# Substitutions in a nanobody against an antitoxin domain protein

The target was the antitoxin Xre/MbcA/ParS-like toxin-binding domain-containing protein.

Target sequence: MSMQDMYLSAFKQEHWDTFVELFDEWYATLPTEWKEEARLRGIPEDIGRVLLCEMKDSALKWIEKKVPALGDQSPASYLETEEGTNALRAAILRMPR

Starting nanobody, numbered sequentially along the chain: EVQLVESGGGLVQPGGSLRLSCAASGFNFRLSTMSWVRQAPGKGLEWVAVIYVVESLADYVDSVKGRFTISRDNAKKSLYLQMNSLRAEDTAVYYCARHDTSDFDDFTLENYVRGQGTLVTVSS

Computed backbone of the complex, before any changes:
């Protein structure tokens, strides 16, 4: 079972939606140019909300980075499929913070 | 300064129950992942349970599944461990712990900030 498969099996939309809402007020304070750059990079808006709040402009570099918690794959590689995108959501929710 | 203060330990008979509490301050508790860890006499630290930012989502070491429940109260900045059906092997000092990771780069390297602990003794 791959790391993506593990995260995908743990994904529940209601958990993700509850989690993302915690960032609504914080996200509203962020620079518009960060939000636009994330959109241009193809980062889903809900994922971008969490990453920009927690990582600021470093989120844009992290997307391309091989991450041990993702099985040494990049978030960008997860984003290539809808299933991978949900796997990434499940992973982000479980990261220690 | 991060502070974690555990309480609720004591002496209990096998099969009994205890509820541990942890008062937290000095960090954003609502957006933190929190854990309980324990140390049995003469042994190393053992991870027991973790609760994520979404408080319905938690994980446990196999030996306590079905008996222990981790929970949090974000308004009171408090973490709890309800321990039921206690066994002699649950005897340990229990610590409230916060992971010392500040970004998404590597979850496999763990450092804990923990309190002084609370002693749980399960004995007939």
């Amino acid at each position: 079972m791959s790391m993506q498969d593990m995260y995908l099996s743990a994904f529940k939309q209601e958990h993700w939606d509850t989690f993302v809402e915690l960032f609504d007020e914080w996200y509203a304070t962020l620079p518009t140019e960060w939000k636009e750059e994330a959109r241009l990079r193809g980062i889903p808006e809900d994922i971008g909300r969490v990453l920009l709040c927690e990582m600021k402009d470093s989120a844009l570099k992290w997307i391309e980075k091989k991450v041990p918690a993702l099985g040494d794959q990049s978030p960008a590689s997860y984003l290539e499929t809808e299933e991978g995108t949900n796997a990434l959501r499940a992973a982000i929710l479980r990261m220690p913070r | 300064e991060v502070q974690l203060v555990e309480s609720g330990g004591g002496l209990v008979q096998p099969g009994g129950s205890l509820r541990l509490s942890c008062a937290a301050s000095g960090f954003n508790f609502r957006l933190s992942t929190m854990s309980w860890v324990r140390q049995a006499p003469g042994k190393g630290l053992e991870w027991v349970a973790v609760i994520y930012v979404v408080e319905s989502l938690a994980d446990y070491v196999d030996s306590v599944k079905g008996r222990f429940t981790i929970s949090r109260d974000n308004a009171k900045k408090s973490l709890y461990l309800q321990m039921n059906s206690l066994r002699a092997e649950d005897t340990a000092v229990y610590y409230c712990a916060r992971h010392d990771t500040s970004d998404f780069d590597d979850f496999t390297l763990e450092n804990y900030v923990r309190g002084q602990g609370t002693l749980v003794t399960v004995s007939s």

Nothing was measured here: all structures and outcomes are computed predictions.

## Round 1

The variant carrying p.Val53Gln and p.Leu57Gln was predicted to have far lower affinity than the starting design, which remained the incumbent. In the binder's CDR2, Val53 had rested against target Phe19 and Arg97, and Leu57 against target Leu93 and Arg94. The variant could not be placed reliably on the target. Burying polar amides against these largely nonpolar surfaces was probably costly, although the two substitutions were not tested apart.

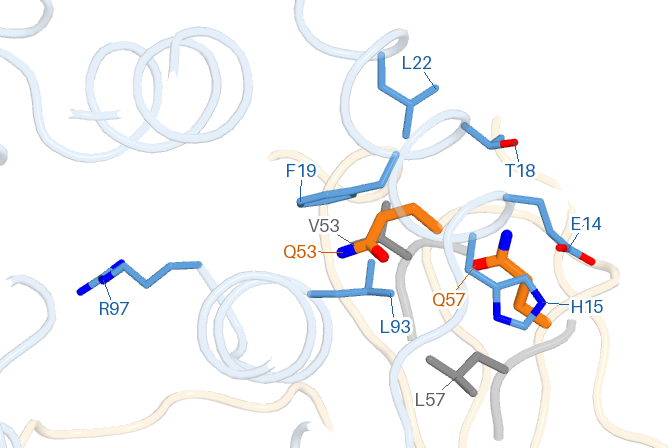
Substitutions p.Val53Gln and p.Leu57Gln near target Phe19, Leu93 and Arg97, with old side chains in gray, new ones in orange and target residues in blue. Dashes in these pictures mark polar contacts in a single prediction; the discussion ignores those that don't recur across predictions.

## Round 2

For p.Tyr52Leu, the result was a large loss in predicted binding relative to the incumbent. Tyr52, in CDR2, had lain against target Arg94, and with leucine there the model found no convincing binding mode. An aromatic ring offers arginine a broad, flat face, which a shorter, branched side chain presumably could not replace.

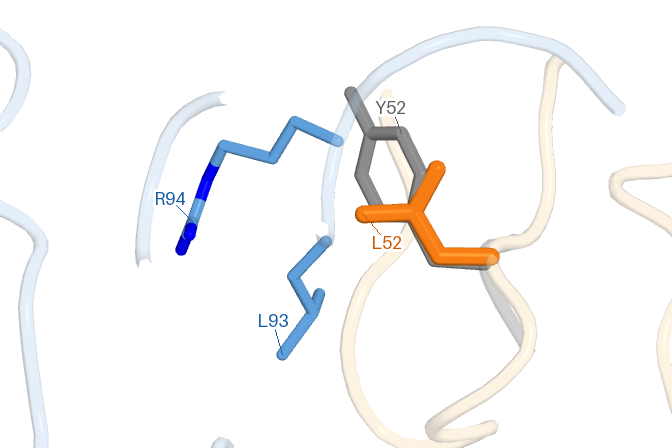
Substitution p.Tyr52Leu beside target Leu93 and Arg94.

## Round 3

After p.Ser32Arg, p.Phe104Tyr and p.Asp105Lys, the binder showed a loss in predicted affinity, and the incumbent stayed. Ser32 in CDR1 had only grazed target Arg97. In CDR3, Phe104 had nestled against target Met55, Trp62 and Met95, with its backbone hydrogen-bonded to Trp62, while Asp105 had formed a salt bridge with target Lys65.

The variant's placement was too uncertain to read new contacts. Reversing the charge opposite that lysine was an obvious suspect, but any of the three changes could have contributed.

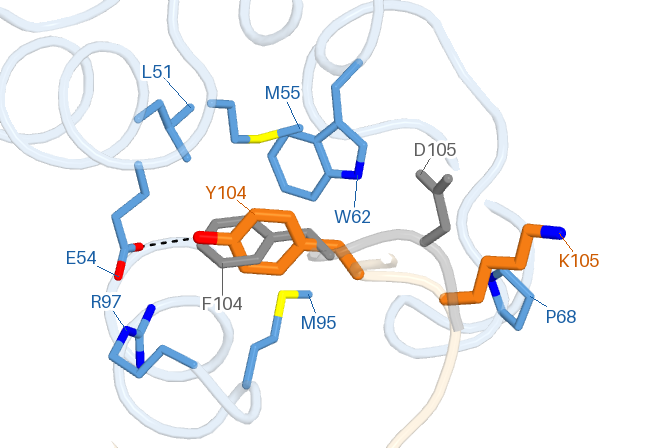
Substitutions p.Phe104Tyr and p.Asp105Lys with target Met55, Trp62, Pro68 and Met95.

## Round 4

The modelled complex with p.Ser32Met, p.Ser56Tyr and p.Asp105Glu was far less tight than the incumbent's, and the set was dropped. The binder's Ser32 and Ser56 had sat just within reach of target Arg97 and His15, respectively, and larger residues may not have fitted there. Glutamate kept the charge that had paired with target Lys65, though its extra methylene could have spoiled the geometry. With no dependable structure for the variant, these remained guesses.

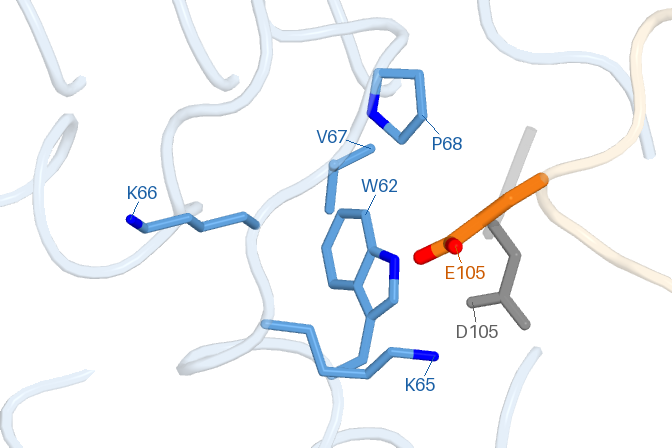
Substitution p.Asp105Glu near target Trp62, Lys65 and Pro68.

## Round 5

In silico, the affinity of the variant with p.Ser102Lys, p.Phe104Tyr and p.Asp106Asn improved greatly, and it became the incumbent. All three positions lay in CDR3. Tyr104 preserved the phenylalanine's contacts with target Met55, Trp62 and Met95 and added a hydrogen bond to the backbone of target Glu54. Lys102 brushed target Glu54, Pro96 and Arg97, where serine had made no consistent contact, and Asn106 skimmed target Ala69 as well as Pro68, which aspartate had already reached.

Elsewhere, binder Phe107 gained contact with target Ala91, while binder Thr33 lost its main-chain hydrogen bond with target Arg97. The tyrosine hydroxyl was an attractive explanation, since it offered a polar bond without sacrificing ring packing, but its share was not isolated. The same substitution had been in the losing set of round 3, so its companions evidently mattered.

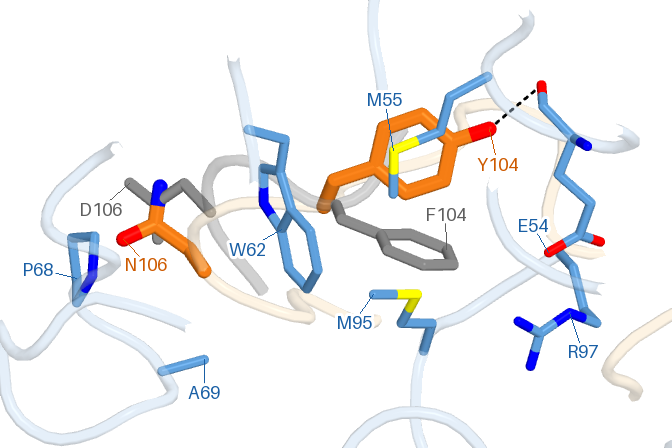
Substitutions p.Phe104Tyr and p.Asp106Asn among target Glu54, Met55, Trp62, Pro68 and Ala69.

## Round 6

The pair p.Leu57Arg and p.Phe107Tyr was predicted to lower affinity sharply and was not kept. Binder Leu57 had leaned on target Leu93 and Arg94, and Phe107 had been surrounded by target Ala69, Ala91, Arg94, Met95 and Pro96. No trustworthy complex emerged for the variant. The new arginine may have been repelled by target Arg94, or the added hydroxyl may have found neither room nor a partner.

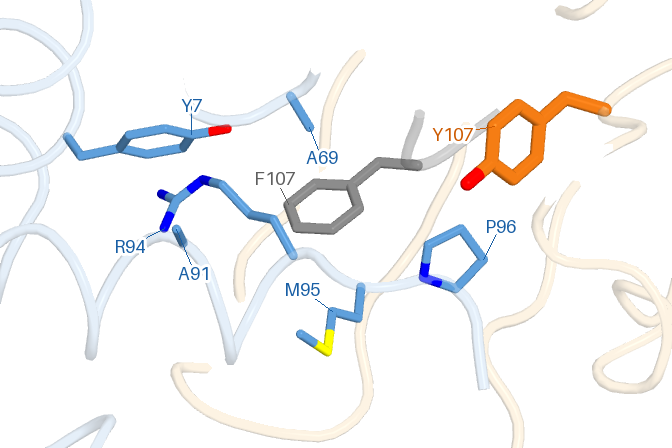
Substitution p.Phe107Tyr, with the variant overlaid on the earlier design's pose, among target Ala69, Ala91, Arg94, Met95 and Pro96.

## Round 7

For p.Leu31Met, computed binding showed a gain over the incumbent, and the substitution was carried forward. This CDR1 residue lay against target Leu22 and Phe23 both before and after, so the contacts alone did not explain the gain. Methionine is unbranched and flexible, and it may have settled more comfortably onto this hydrophobic helical surface.

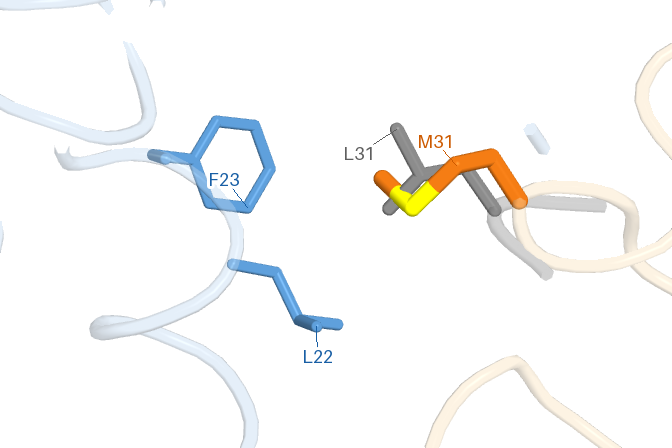
Substitution p.Leu31Met against target Leu22 and Phe23.

## Round 8

After p.Met31Ile, p.Lys102Tyr and p.Tyr104Phe, predicted affinity fell far below that of the incumbent, which was retained. The model gave no reliable arrangement for the variant. Returning to phenylalanine removed the hydroxyl available to the backbone of target Glu54, yet the starting design had docked with Phe104, so that was unlikely to be the whole story. A β-branched isoleucine might have fitted poorly on target Leu22 and Phe23, and Tyr102 put a ring where lysine had only skirted target Pro96 and Arg97.

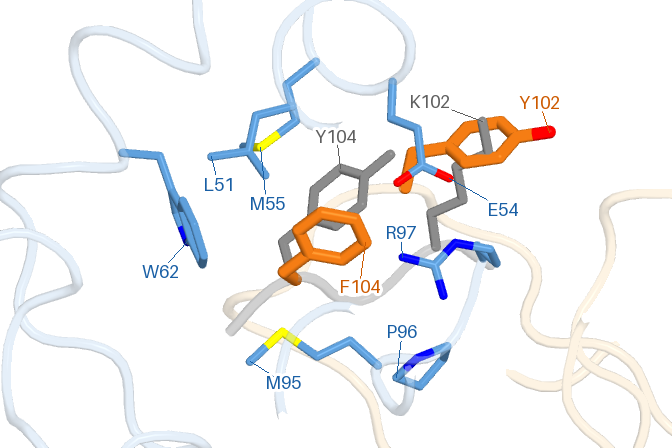
Substitutions p.Tyr104Phe and p.Lys102Tyr with target Glu54, Trp62, Pro96 and Arg97.

## Round 9

The p.Met31Lys variant was predicted to bind less tightly than the incumbent and was set aside. Where methionine had pressed against target Leu22 and Phe23, lysine made only glancing contact with Leu22, Trp26 and Arg97. Binder Thr33 also lost its packing against target Pro96. Since lysine is long and flexible too, the comparison suggested that this patch needed a nonpolar side chain as well as reach.

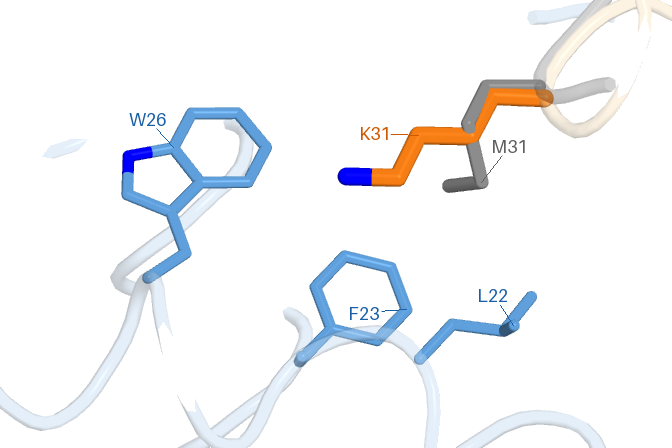
Substitution p.Met31Lys near target Leu22, Phe23 and Trp26.

## Round 10

In silico, affinity declined with p.Thr101Ser, p.Phe107Trp and p.Tyr112Phe, and the incumbent stood. Among these CDR3 residues, Trp107 kept the contacts with target Ala69, Ala91, Met95 and Pro96 but lost Arg94. Ser101 stayed peripheral, grazing target Arg97 in addition to Pro96, and position 112 had no persistent contact in either form.

Binder Met31 also parted from target Phe23 and binder Asn106 from target Pro68, while binder Asp105 lost a main-chain hydrogen bond with target Ala69. The larger indole may have nudged the whole nanobody, though the other substitutions could not be excluded.

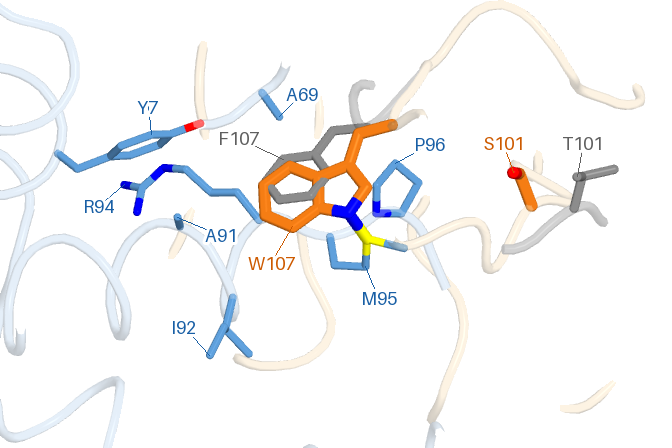
Substitutions p.Phe107Trp and p.Thr101Ser with target Ala69, Ala91, Arg94, Met95 and Pro96.

## Round 11

The combination of p.Lys102Glu and p.Tyr104Arg was predicted to be affinity-lowering and was discarded. Arg104 held on to target Met95 alone, giving up the packing against Met55 and Trp62 and the hydrogen bonds to Glu54 and Trp62. Glu102 lost the lysine's light touch on target Pro96 and Arg97. Binder Thr101 picked up target Arg97, but binder Leu109 left target Pro96. A charged side chain seemed a poor replacement for a ring in a site lined by methionine and tryptophan.

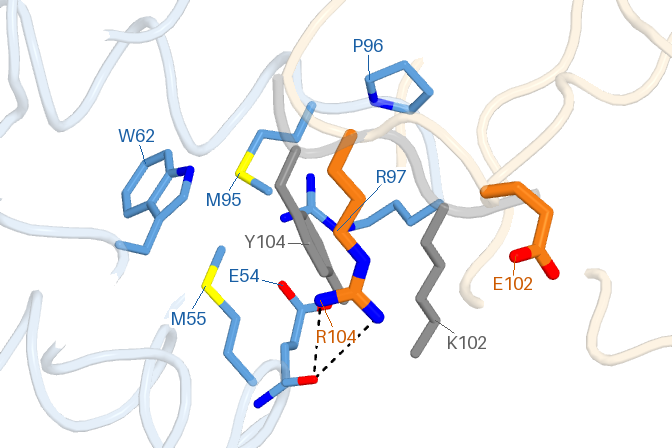
Substitutions p.Tyr104Arg and p.Lys102Glu with target Glu54, Met55, Trp62, Met95 and Arg97.

## Round 12

For p.Ala58Thr with p.Thr108Ser, the result was a gain in predicted binding, and this variant became the incumbent. Position 58 in CDR2 made no lasting contact with either side chain, and position 108 in CDR3 just reached target Pro96 in both designs. Binder Asn106 even lost its packing against target Pro68. The contacts did not account for the improvement, although an effect on loop conformation was possible.

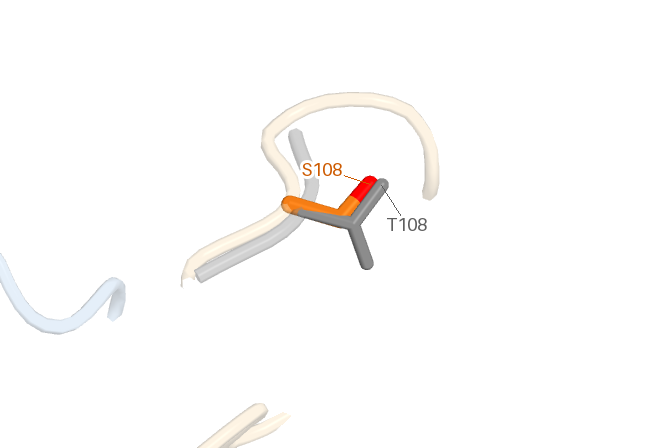
Substitution p.Thr108Ser, with no target residue near enough to be drawn.

## Round 13

After p.Tyr104Ile and p.Ser108Trp, the binder showed a loss in expected affinity, and neither was kept. Ile104 retained only target Met95, losing the tyrosine's interactions with Glu54, Met55 and Trp62. Trp108 traded a marginal contact with target Pro96 for equally faint ones with Met6 and Tyr7.

The surroundings shifted too. Binder Thr33 moved its hydrogen bond from the backbone of target Arg97 to that of Met95, and binder Val53 and Leu109 lost target Arg97 and Pro96, respectively. New contacts from binder Thr101 to target Arg97 and binder Asp105 to target Trp62 apparently did not compensate. Hydrophobicity alone seemed insufficient at position 104, though the tryptophan may have shared the blame.

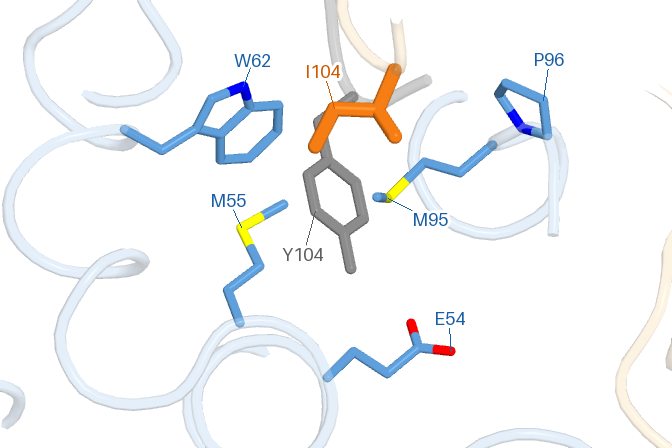
Substitution p.Tyr104Ile among target Glu54, Met55, Trp62 and Met95.

## Round 14

The modelled complex with p.Ser108Phe was less tight than the incumbent's, so serine stayed. The ring found no stable partner, whereas serine had at least brushed target Pro96. Binder Met31 came away from target Leu22, while binder Thr33, His99 and Asp105 gained interactions with the target's Met95 backbone, Pro96 and Trp62, respectively. Bulk at position 108 probably disturbed the seating of CDR3, and may have done so in round 13 too.

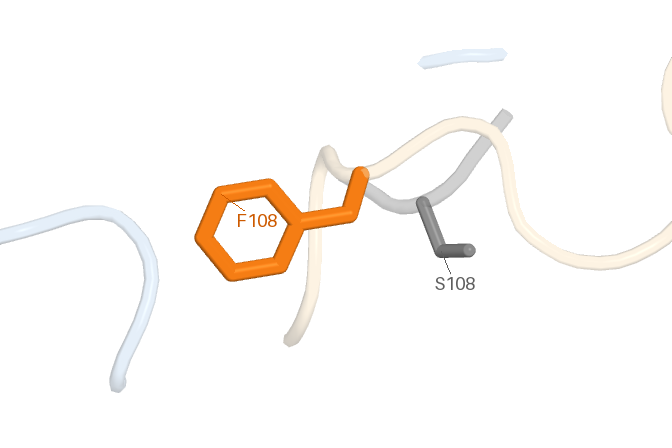
Substitution p.Ser108Phe, with no target residue close enough to show.

## Round 15

In silico, the affinity of the p.Val53Leu variant was on par with that of the incumbent, which kept its place. Leucine maintained valine's contacts with target Phe19 and Arg97 and extended to Leu22, while binder Phe107 lost target Arg94. This CDR2 site appeared to tolerate a slightly larger aliphatic residue without profiting from it.

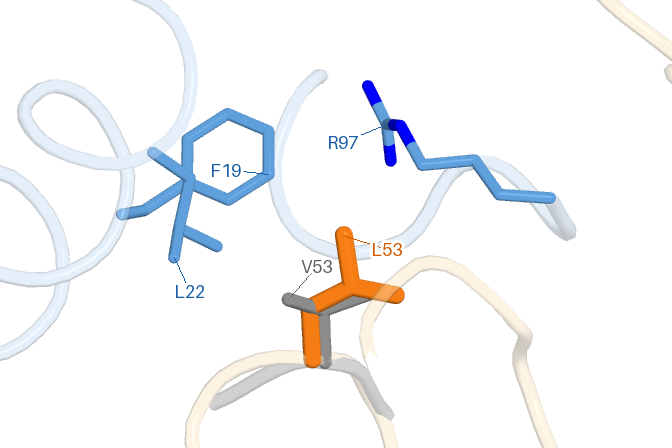
Substitution p.Val53Leu beside target Phe19, Leu22 and Arg97.

## Round 16

The variant with p.Phe107Met and p.Leu109Val was predicted to have far lower affinity than the incumbent and was rejected. Met107 reached only target Pro96, abandoning Ala69, Ala91, Arg94 and Met95, and the shorter Val109 no longer held Pro96. Binder Val54 gained target Thr18, but binder Met31 lost target Leu22, and the hydrogen bonds from binder Thr33 and Tyr104 to the target backbone disappeared. Trimming these two CDR3 side chains together seemed to loosen the interface well beyond their own site.

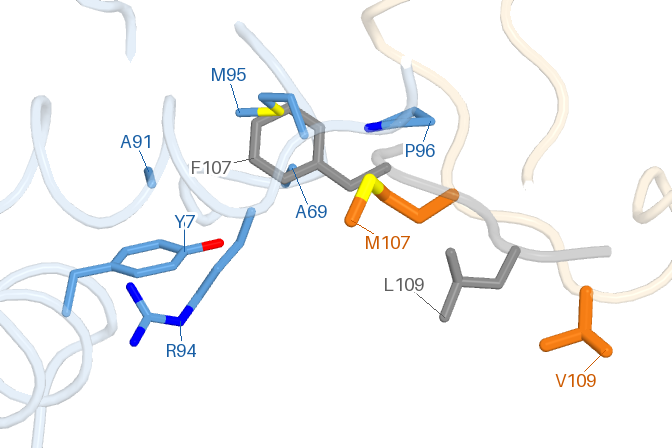
Substitutions p.Phe107Met and p.Leu109Val with target Ala69, Ala91, Arg94, Met95 and Pro96.

## The final design and what the target wants

The best design was the incumbent from round 12, carrying p.Leu31Met, p.Ala58Thr, p.Ser102Lys, p.Phe104Tyr, p.Asp106Asn and p.Thr108Ser. Its interface was modelled with confidence, and it was predicted to bind far better than the start.

Final sequence: EVQLVESGGGLVQPGGSLRLSCAASGFNFRMSTMSWVRQAPGKGLEWVAVIYVVESLTDYVDSVKGRFTISRDNAKKSLYLQMNSLRAEDTAVYYCARHDTKDYDNFSLENYVRGQGTLVTVSS

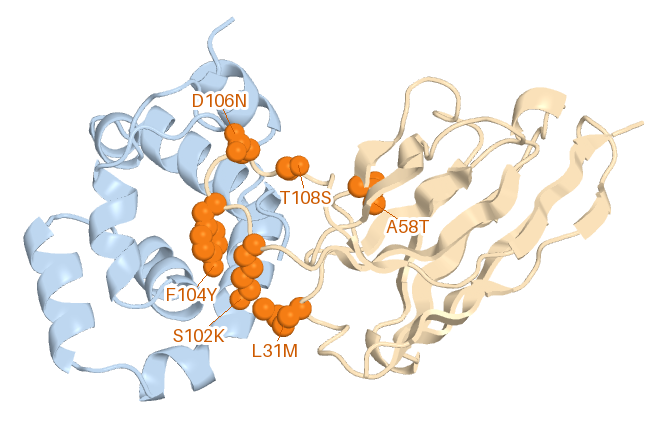
The whole final complex, with the target in pale blue, the binder in pale orange and the side chains that differ from the start as orange spheres.

The predictions favored two aromatic anchors in CDR3. Tyr104 lay against target Met55, Trp62 and Met95 while bonding to the Glu54 backbone, and Phe107 spanned target Ala69, Ala91 and Arg94 through Pro96. Beside them, binder Asp105 paired with target Lys65 and binder Leu109 covered target Pro96. Every variant that replaced one of these binder residues fared worse, though always alongside other substitutions.

In CDR1 and CDR2, the model preferred methionine at 31 against target Leu22 and Phe23, tyrosine at 52 against target Arg94, and valine or leucine at 53 against target Phe19. Binder Val54 and Leu57 extended the nonpolar surface, while binder Thr33 and Ser56 supplied hydrogen bonds to the target's Arg97 backbone and His15.

The predictions argued most directly against lysine at binder position 31, loss of the ring at 52 and a bulky residue at 108. More tentatively, they disfavored polar or charged residues at 53 and 57, nonaromatic residues at 104, and departures from aspartate at 105 or phenylalanine at 107.